Q: The most distinctive feature of this site is a tryptophan on a surface strand of the target, a DUF1566 domain-containing protein from Comamonadaceae. A 71-residue minibinder is docked against it. What does the starting design do there?
Target sequence: MKVHPNTLPAVLPAFGSVIAGQGGMLAAILRGPIVDGIEQPPFALLVSDATEGEFEDIAWGEYGKDVPGTSSRTDGKANTEAMALTNCPAALRVRELVIDGHSDWYLPSLGELNSAAANVPELFSTEDYYWTSTQHSRLTAFVQDFEDGNSTWGDKGGERRVRAFRRTPLDALTT
Starting binder sequence: RETGLELLEERIDSVEASGEDPEAAQILMEALPQVAGFRDPREFRAALREELEKAGDNPLARAVLEEVLAQ

A model of the two together, with the target as the first chain:
């Protein structure tokens, strides 16, 4: 069955299921971004497998340095691109990945990682916070906890976990 | 907690912007990493008390940390 713009497939794979050929598991279905005033089709948010796409002891960026273009709570792809331009370690680490032939991995925004916490918390460690790509200030960025499911702020120079995510069109879920 | 951390960040910016006490700004900048990221309010408060002790005799840094602790 084909997916029409701004509609969902009639049958969705279970959250947490491996999506063949896509490098990861289904974490969420999210609204498309606004491009030139037009809302794009919804997309699947995929989380990488932890063995290939999770890394410990990674700093977000330089403590005290503002990174422009990283305030989006919903667009982790755009945030990650901005972080990479400023050589933020958390962004560089996930952007170098190639998993299942895909190289479009990014660090999730606060909203994206929160969605994963709601749908697939079992895919994450409860031992430490995970970085989001959403900066809060020149000193801190948002982190996501999977023990209690809370979000808070971490100092940007502190070392925490990162987990790579990517997006795919919904028709990749049904083919 | 988040309210306390947000206040600490605001005070760091204010103290730095004033230019009147660079030592206080530095003390507070170094304190924030020591108290950020705690989930348990009791651990957050205990870490703040340690940072208050490290602030030494700087009145402004102490006043800020006490204000955050009172949240």
């Amino acid at each position: 069955m084909k997916v029409h713009p701004n509609t969902l497939p009639a049958v969705l794979p279970a959250f947490g299921s491996v999506i063949a050929g896509q490098g990861g598991m289904l974490a969420a279905i999210l609204r498309g971004p606004i491009v030139d005033g037009i809302e794009q089709p919804p997309f699947a948010l995929l989380v990488s497998d932890a063995t290939e796409g999770e890394f410990e002891d990674i700093a977000w960026g330089e403590y005290g340095k503002d990174v422009p273009g990283t305030s989006s709570r919903t667009d982790g792809k755009a945030n990650t691109e901005a972080m990479a331009l400023t050589n933020c370690p958390a962004a560089l680490r996930v952007r170098e990945l190639v998993i299942d032939g895909h190289s479009d991995w990014y660090l999730p925004s606060l909203g994206e990682l929160n969605s994963a916490a709601a749908n697939v918390p079992e895919l994450f460690s409860t031992e430490d916070y995970y970085w989001t790509s959403t900066q809060h200030s020149r000193l801190t960025a948002f982190v996501q906890d999977f023990e209690d499911g809370n979000s808070t702020w971490g100092d940007k120079g502190g070392e925490r976990r990162v987990r790579a995510f990517r997006r795919t069109p919904l028709d990749a879920l049904t083919t | 907690r988040e309210t306390g951390l947000e206040l600490l960040e605001e005070r760091i910016d204010s103290v730095e912007a004033s230019g009147e006490d660079p030592e206080a700004a530095q003390i507070l900048m170094e304190a924030l990493p020591q108290v950020a990221g705690f989930r348990d309010p009791r651990e957050f408060r205990a870490a703040l008390r340690e940072e208050l002790e490290k602030a030494g005799d700087n009145p402004l840094a102490r006043a800020v940390l006490e204000e955050v602790l009172a949240q």

A: The tryptophan is the target's W153, and the binder's L5 and E6, on helix 1, pack against it. Further along that helix, E9 hydrogen-bonds to the target's S137 and T140, I12 packs on L139, and D13 and E16 form salt bridges with R138. On helix 2, M29, L32 and P33 cover the target's Y63. In the loop that follows, G37 and R39 reach Y129. Both the poses and the binding calls are predicted by computer; none has been measured.

Q: Take R39 in that loop. What does R39I do?

A: R39I is expected to reduce affinity by a large margin, so the starting design remains the running best. R39 packs on the target's Y129 and forms salt bridges with D145 and E147. With isoleucine, the model settles on no reliable placement, so there are no new contacts to read. A likely reason is that isoleucine has no charge to offer those two acids.

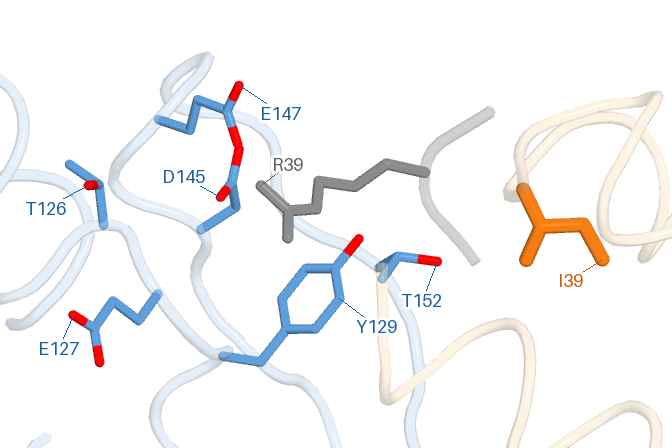
R39I laid onto the earlier design's pose, with the old side chain gray, the new one orange, and the target's residues, including Y129, D145 and E147, blue. Dashes in these pictures mark polar contacts in a single prediction; the description keeps to bonds found in a majority of the models.

Q: On helix 1, what about D13F?

A: With D13F, the modelled interaction gets much weaker, and the start stays in place. D13 pairs with the target's R138 through a salt bridge; the phenylalanine variant yields no dependable pose. Presumably the loss of a negative charge facing an arginine matters here, since phenylalanine cannot replace it.

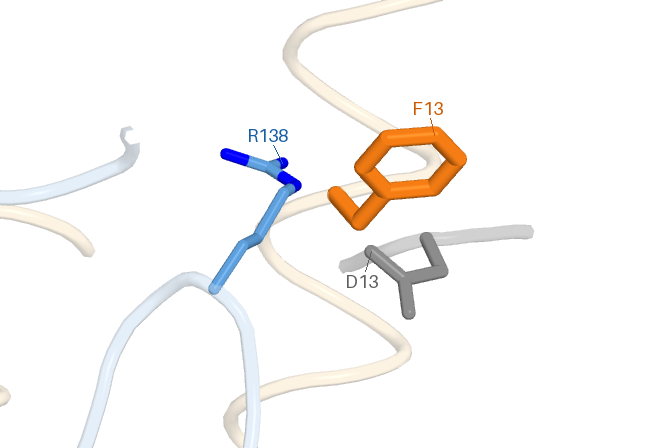
D13F beside the target's R138.

Q: And E9R, one turn back on the same helix?

A: E9R is also expected to reduce affinity greatly, and it is not kept. E9 hydrogen-bonds to the target's S137 and T140 and packs on T140. No trustworthy position emerges for the arginine. Its greater bulk and reversed charge may both be unwelcome, though the prediction cannot separate them.

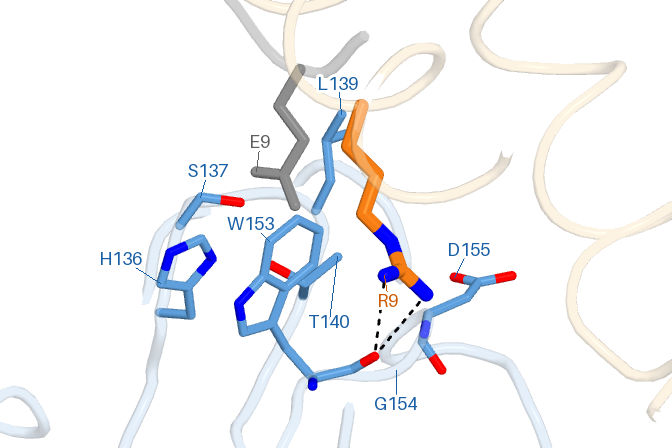
E9R near the target's S137, L139, T140 and W153.

Q: Now three substitutions at once: E16Y on helix 1, with L32W and P33H on helix 2.

A: Together, E16Y, L32W and P33H make the modelled interaction far weaker, leaving the start as the running best. E16 forms a salt bridge with the target's R138, L32 packs on Y63, and P33 packs on Y63 and D155. The triple variant has no well-defined pose. Losing the charge at E16 could contribute, but the blame cannot be divided among the three.

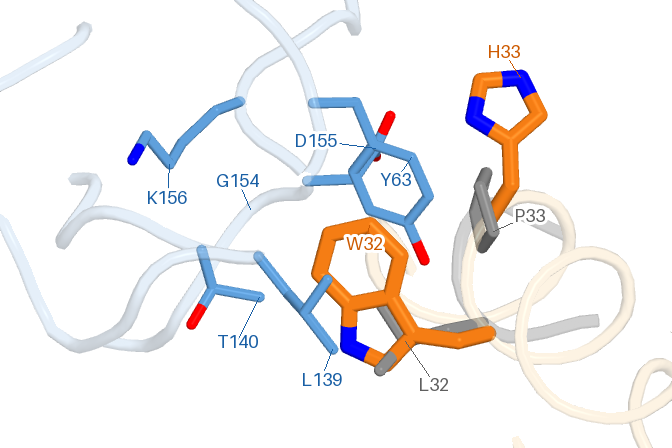
L32W and P33H laid onto the earlier design's pose, near the target's Y63, L139 and D155.

Q: Back near the start of helix 1, what does L5F do?

A: L5F is expected to enhance affinity, and it becomes the running best. L5 packs on the target's W153; F5 packs on both W153 and T140. The larger aromatic ring probably suits the tryptophan by covering more of it. Elsewhere the picture is mixed: R39 moves onto the target's N150 while losing its packing on Y129 and its salt bridge with D145.

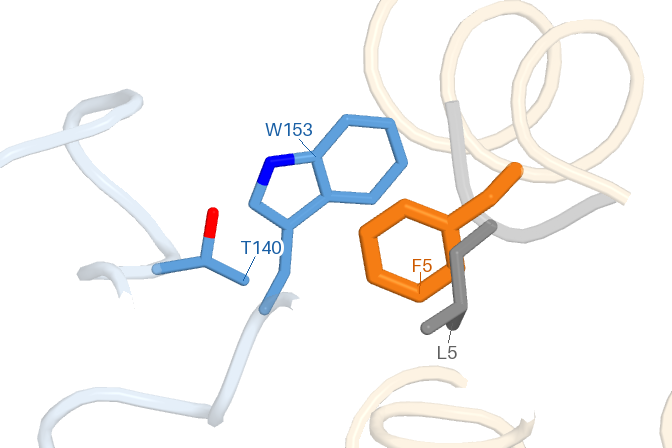
L5F against the target's T140 and W153.

Q: With F5 in place, what about A63S on helix 4?

A: A63S leaves predicted affinity about where it was, so the F5 design stands. Neither alanine nor serine has a steady contact with the target, which fits the flat result. The model does show extra polar contacts from E9 and R39, but they bring no predicted gain.

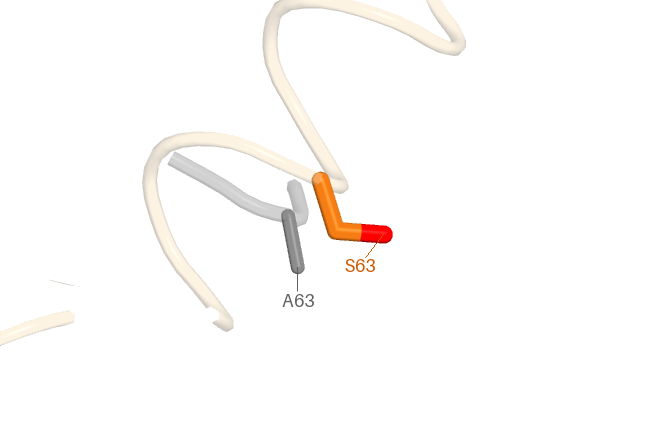
A63S, with no target residue close enough to be drawn.

Q: In the loop after helix 2, what does A36D do?

A: A36D is expected to reduce affinity, and it is dropped. A36 only grazes the target's W153 and D155. D36 does much more: it packs on G154, hydrogen-bonds to the backbone of D155 and forms a salt bridge with R160. It also places a negative charge close to D155, and that repulsion may outweigh the new contacts. M29 loses its packing on L139 as well.

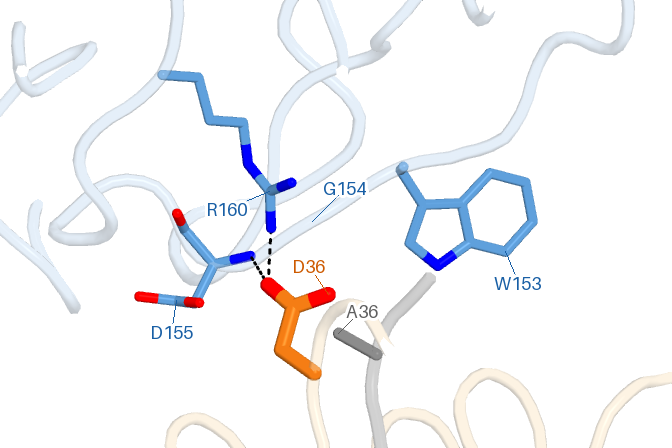
A36D among the target's W153, G154, D155 and R160.

Q: On helix 1, what follows from E6Q?

A: With E6Q, the modelled interaction gets weaker, and the running best is unchanged. E6 packs on the target's W153, whereas Q6 keeps no steady contact with the target. Glutamine is nearly the same size as glutamate, so the missing negative charge is the likeliest cause.

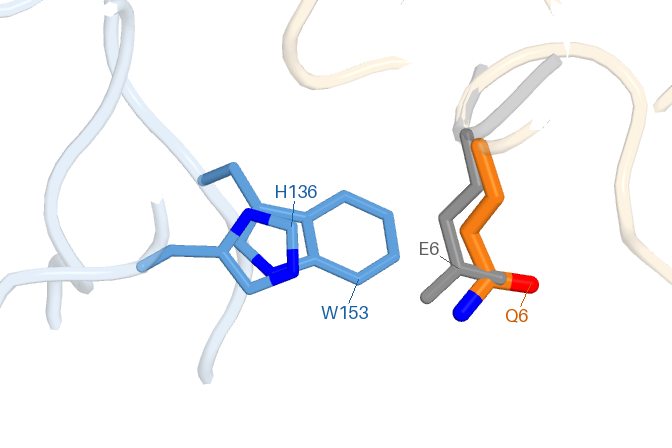
E6Q near the target's H136 and W153.

Q: Another set of three: E9T on helix 1, L32Y on helix 2 and F38S in the loop.

A: The combination of E9T, L32Y and F38S is expected to reduce affinity severely, so F5 alone is still carried forward. In the running best, E9 hydrogen-bonds to the target's S137 and T140 and packs on L139, L32 packs on Y63 and L139, and F38 makes only slight contact with T152. The variant gives no pose worth reading. Threonine is shorter and uncharged, a plausible handicap at position 9, but the individual effects remain tangled.

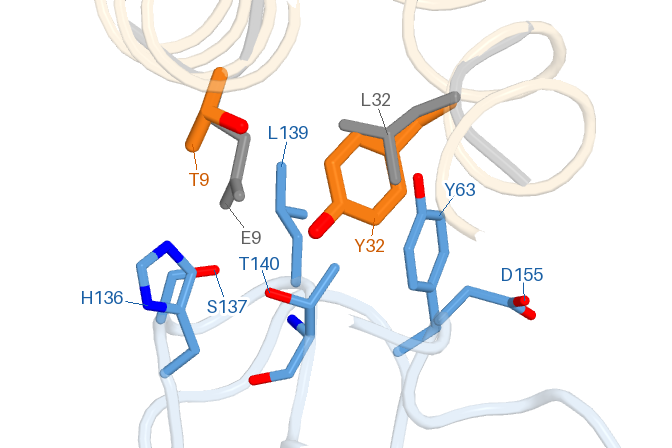
L32Y and E9T laid onto the earlier design's pose, near the target's Y63, S137, L139 and T140.

Q: What does G37A do in the loop?

A: G37A is expected to enhance affinity, and A37 joins F5 in the running best. The backbone hydrogen bonds from position 37 to the target's Y129 and W153 are both kept, and the alanine also packs on Y129. A small nonpolar side chain against that aromatic residue is a reasonable explanation. Nearby, A36 now packs on G154 and R39 packs on Y129 again.

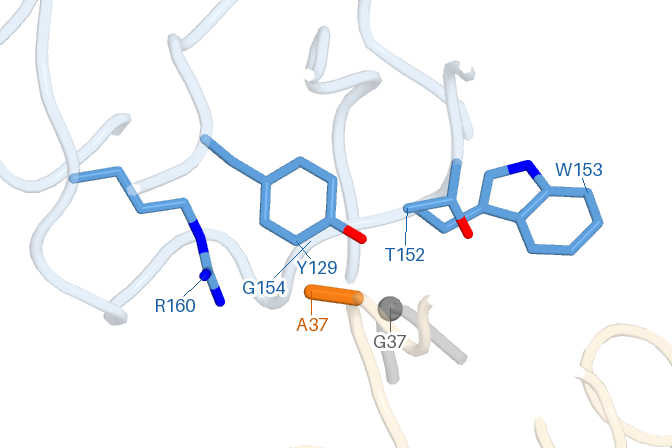
G37A near the target's Y129, T152, W153 and G154.

Q: Returning to position 6, how does E6D compare?

A: E6D makes the modelled interaction weaker, so E6 stays. E6 packs on the target's H136 and W153; D6 hydrogen-bonds to H136 but no longer packs on the tryptophan. Aspartate keeps the charge but is shorter, so reach probably matters here too. Taken with E6Q, this suggests that position 6 needs both the charge and the length of glutamate.

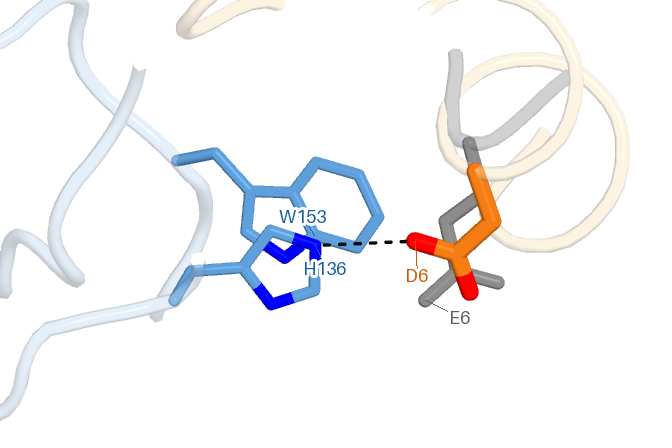
E6D beside the target's H136 and W153.

Q: What about A36V, on its own?

A: A36V brings no real change in predicted affinity, and A36 is retained. Alanine packs on the target's G154 and D155; valine packs on W153 and D155. Meanwhile A37 loses its backbone hydrogen bond with W153, and R39 loses its packing on Y129. The valine's added contact with the tryptophan may simply be offset by those losses.

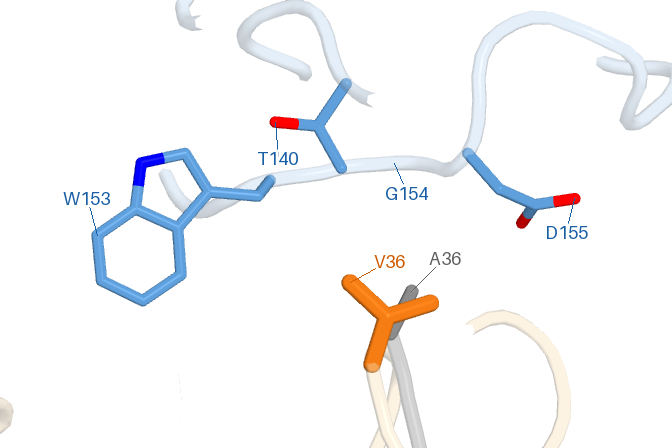
A36V near the target's T140, W153, G154 and D155.

Q: And A36V again, now with A37G, which restores the original glycine, and G56K in a more distant loop?

A: As a set, A36V, A37G and G56K are expected to enhance affinity, and all three are carried forward with F5. V36 packs on the target's W153, G154 and D155. G37, however, makes only slight contact where A37 had packed and hydrogen-bonded, and K56, like G56, has no steady contact with the target. The contacts do not clearly explain the gain. A36V alone changed nothing, and the other two are not tested singly on this background, so the credit stays with the set.

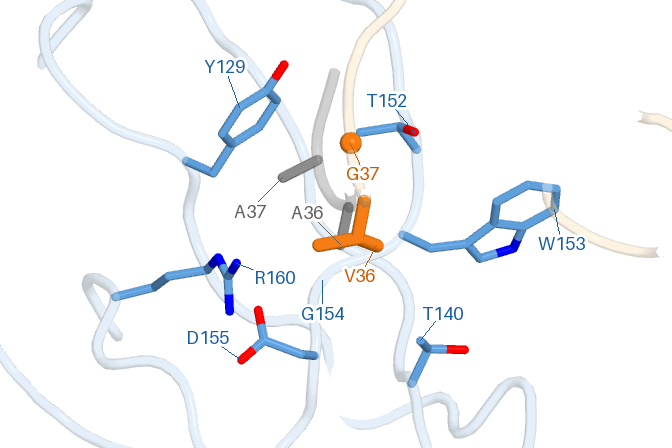
A36V and A37G among the target's Y129, W153, G154 and D155.

Q: On helix 2, what does M29L do?

A: M29L leaves the modelled interaction essentially as strong as before, so M29 stays. Both side chains pack on the target's Y63 and L139, and the backbone hydrogen bond to Y63 persists. The two residues are similar in size and both nonpolar, which probably explains the tie.

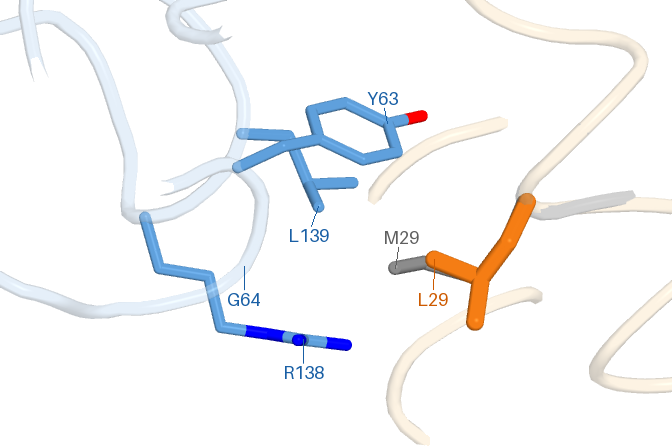
M29L near the target's Y63, G64, R138 and L139.

Q: And R39T, at the position where isoleucine was tried on the starting design?

A: R39T is expected to make little difference to affinity, and R39 is kept. In the running best, R39 packs on the target's N150 and no longer has its salt bridges with D145 and E147; T39 merely grazes T152. With those charge pairs already gone, there may be little left to lose, which would reconcile this result with the harm predicted for R39I.

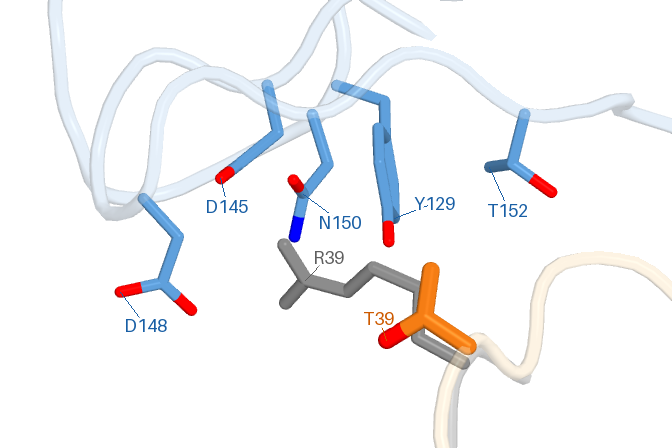
R39T near the target's Y129, D145, D148, N150 and T152.

Q: Which design is the overall best?

A: It is the one carrying L5F, A36V and G56K, with glycine back at position 37. Its predicted affinity is far better than the starting design's, and its modelled pose is confident.
Final binder sequence: RETGFELLEERIDSVEASGEDPEAAQILMEALPQVVGFRDPREFRAALREELEKAKDNPLARAVLEEVLAQ

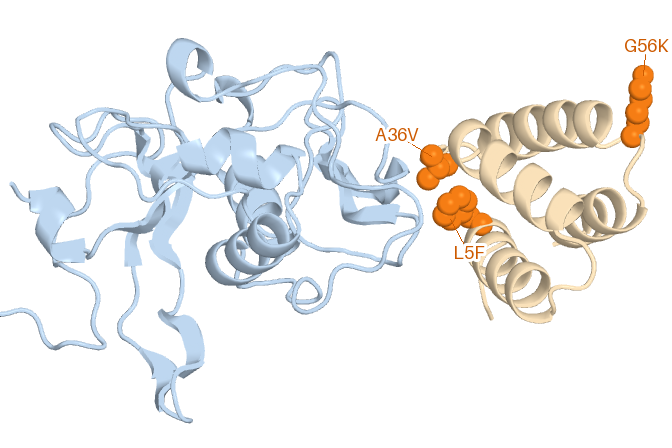
The whole final complex, with the target pale blue, the binder pale orange, and the side chains that differ from the start shown as orange spheres.

Q: So what does this target want from a binder?

A: The predictions favor a helix that sets an aromatic residue at position 5 against the target's W153 and T140, with a glutamate at position 6 that is neither shortened nor neutralized. They favor glutamate at position 9, facing S137 and T140; arginine there looks costly, while threonine was tried only in a group. Facing the target's R138, an acid at position 13 looks important, and one at 16 is probably useful, though that was never tested alone.

On helix 2, position 29 accepts methionine or leucine against Y63 and L139. Keeping L32 and P33 is the cautious choice, since their replacements failed only in combinations. In the loop, position 36 suits a small nonpolar residue, and an acid near D155 is best avoided. Position 37 should stay small: alanine helped in one background, yet glycine sits in the best design. Arginine at 39 seems to matter when it pairs with D145 and E147, and much less once those pairs are gone.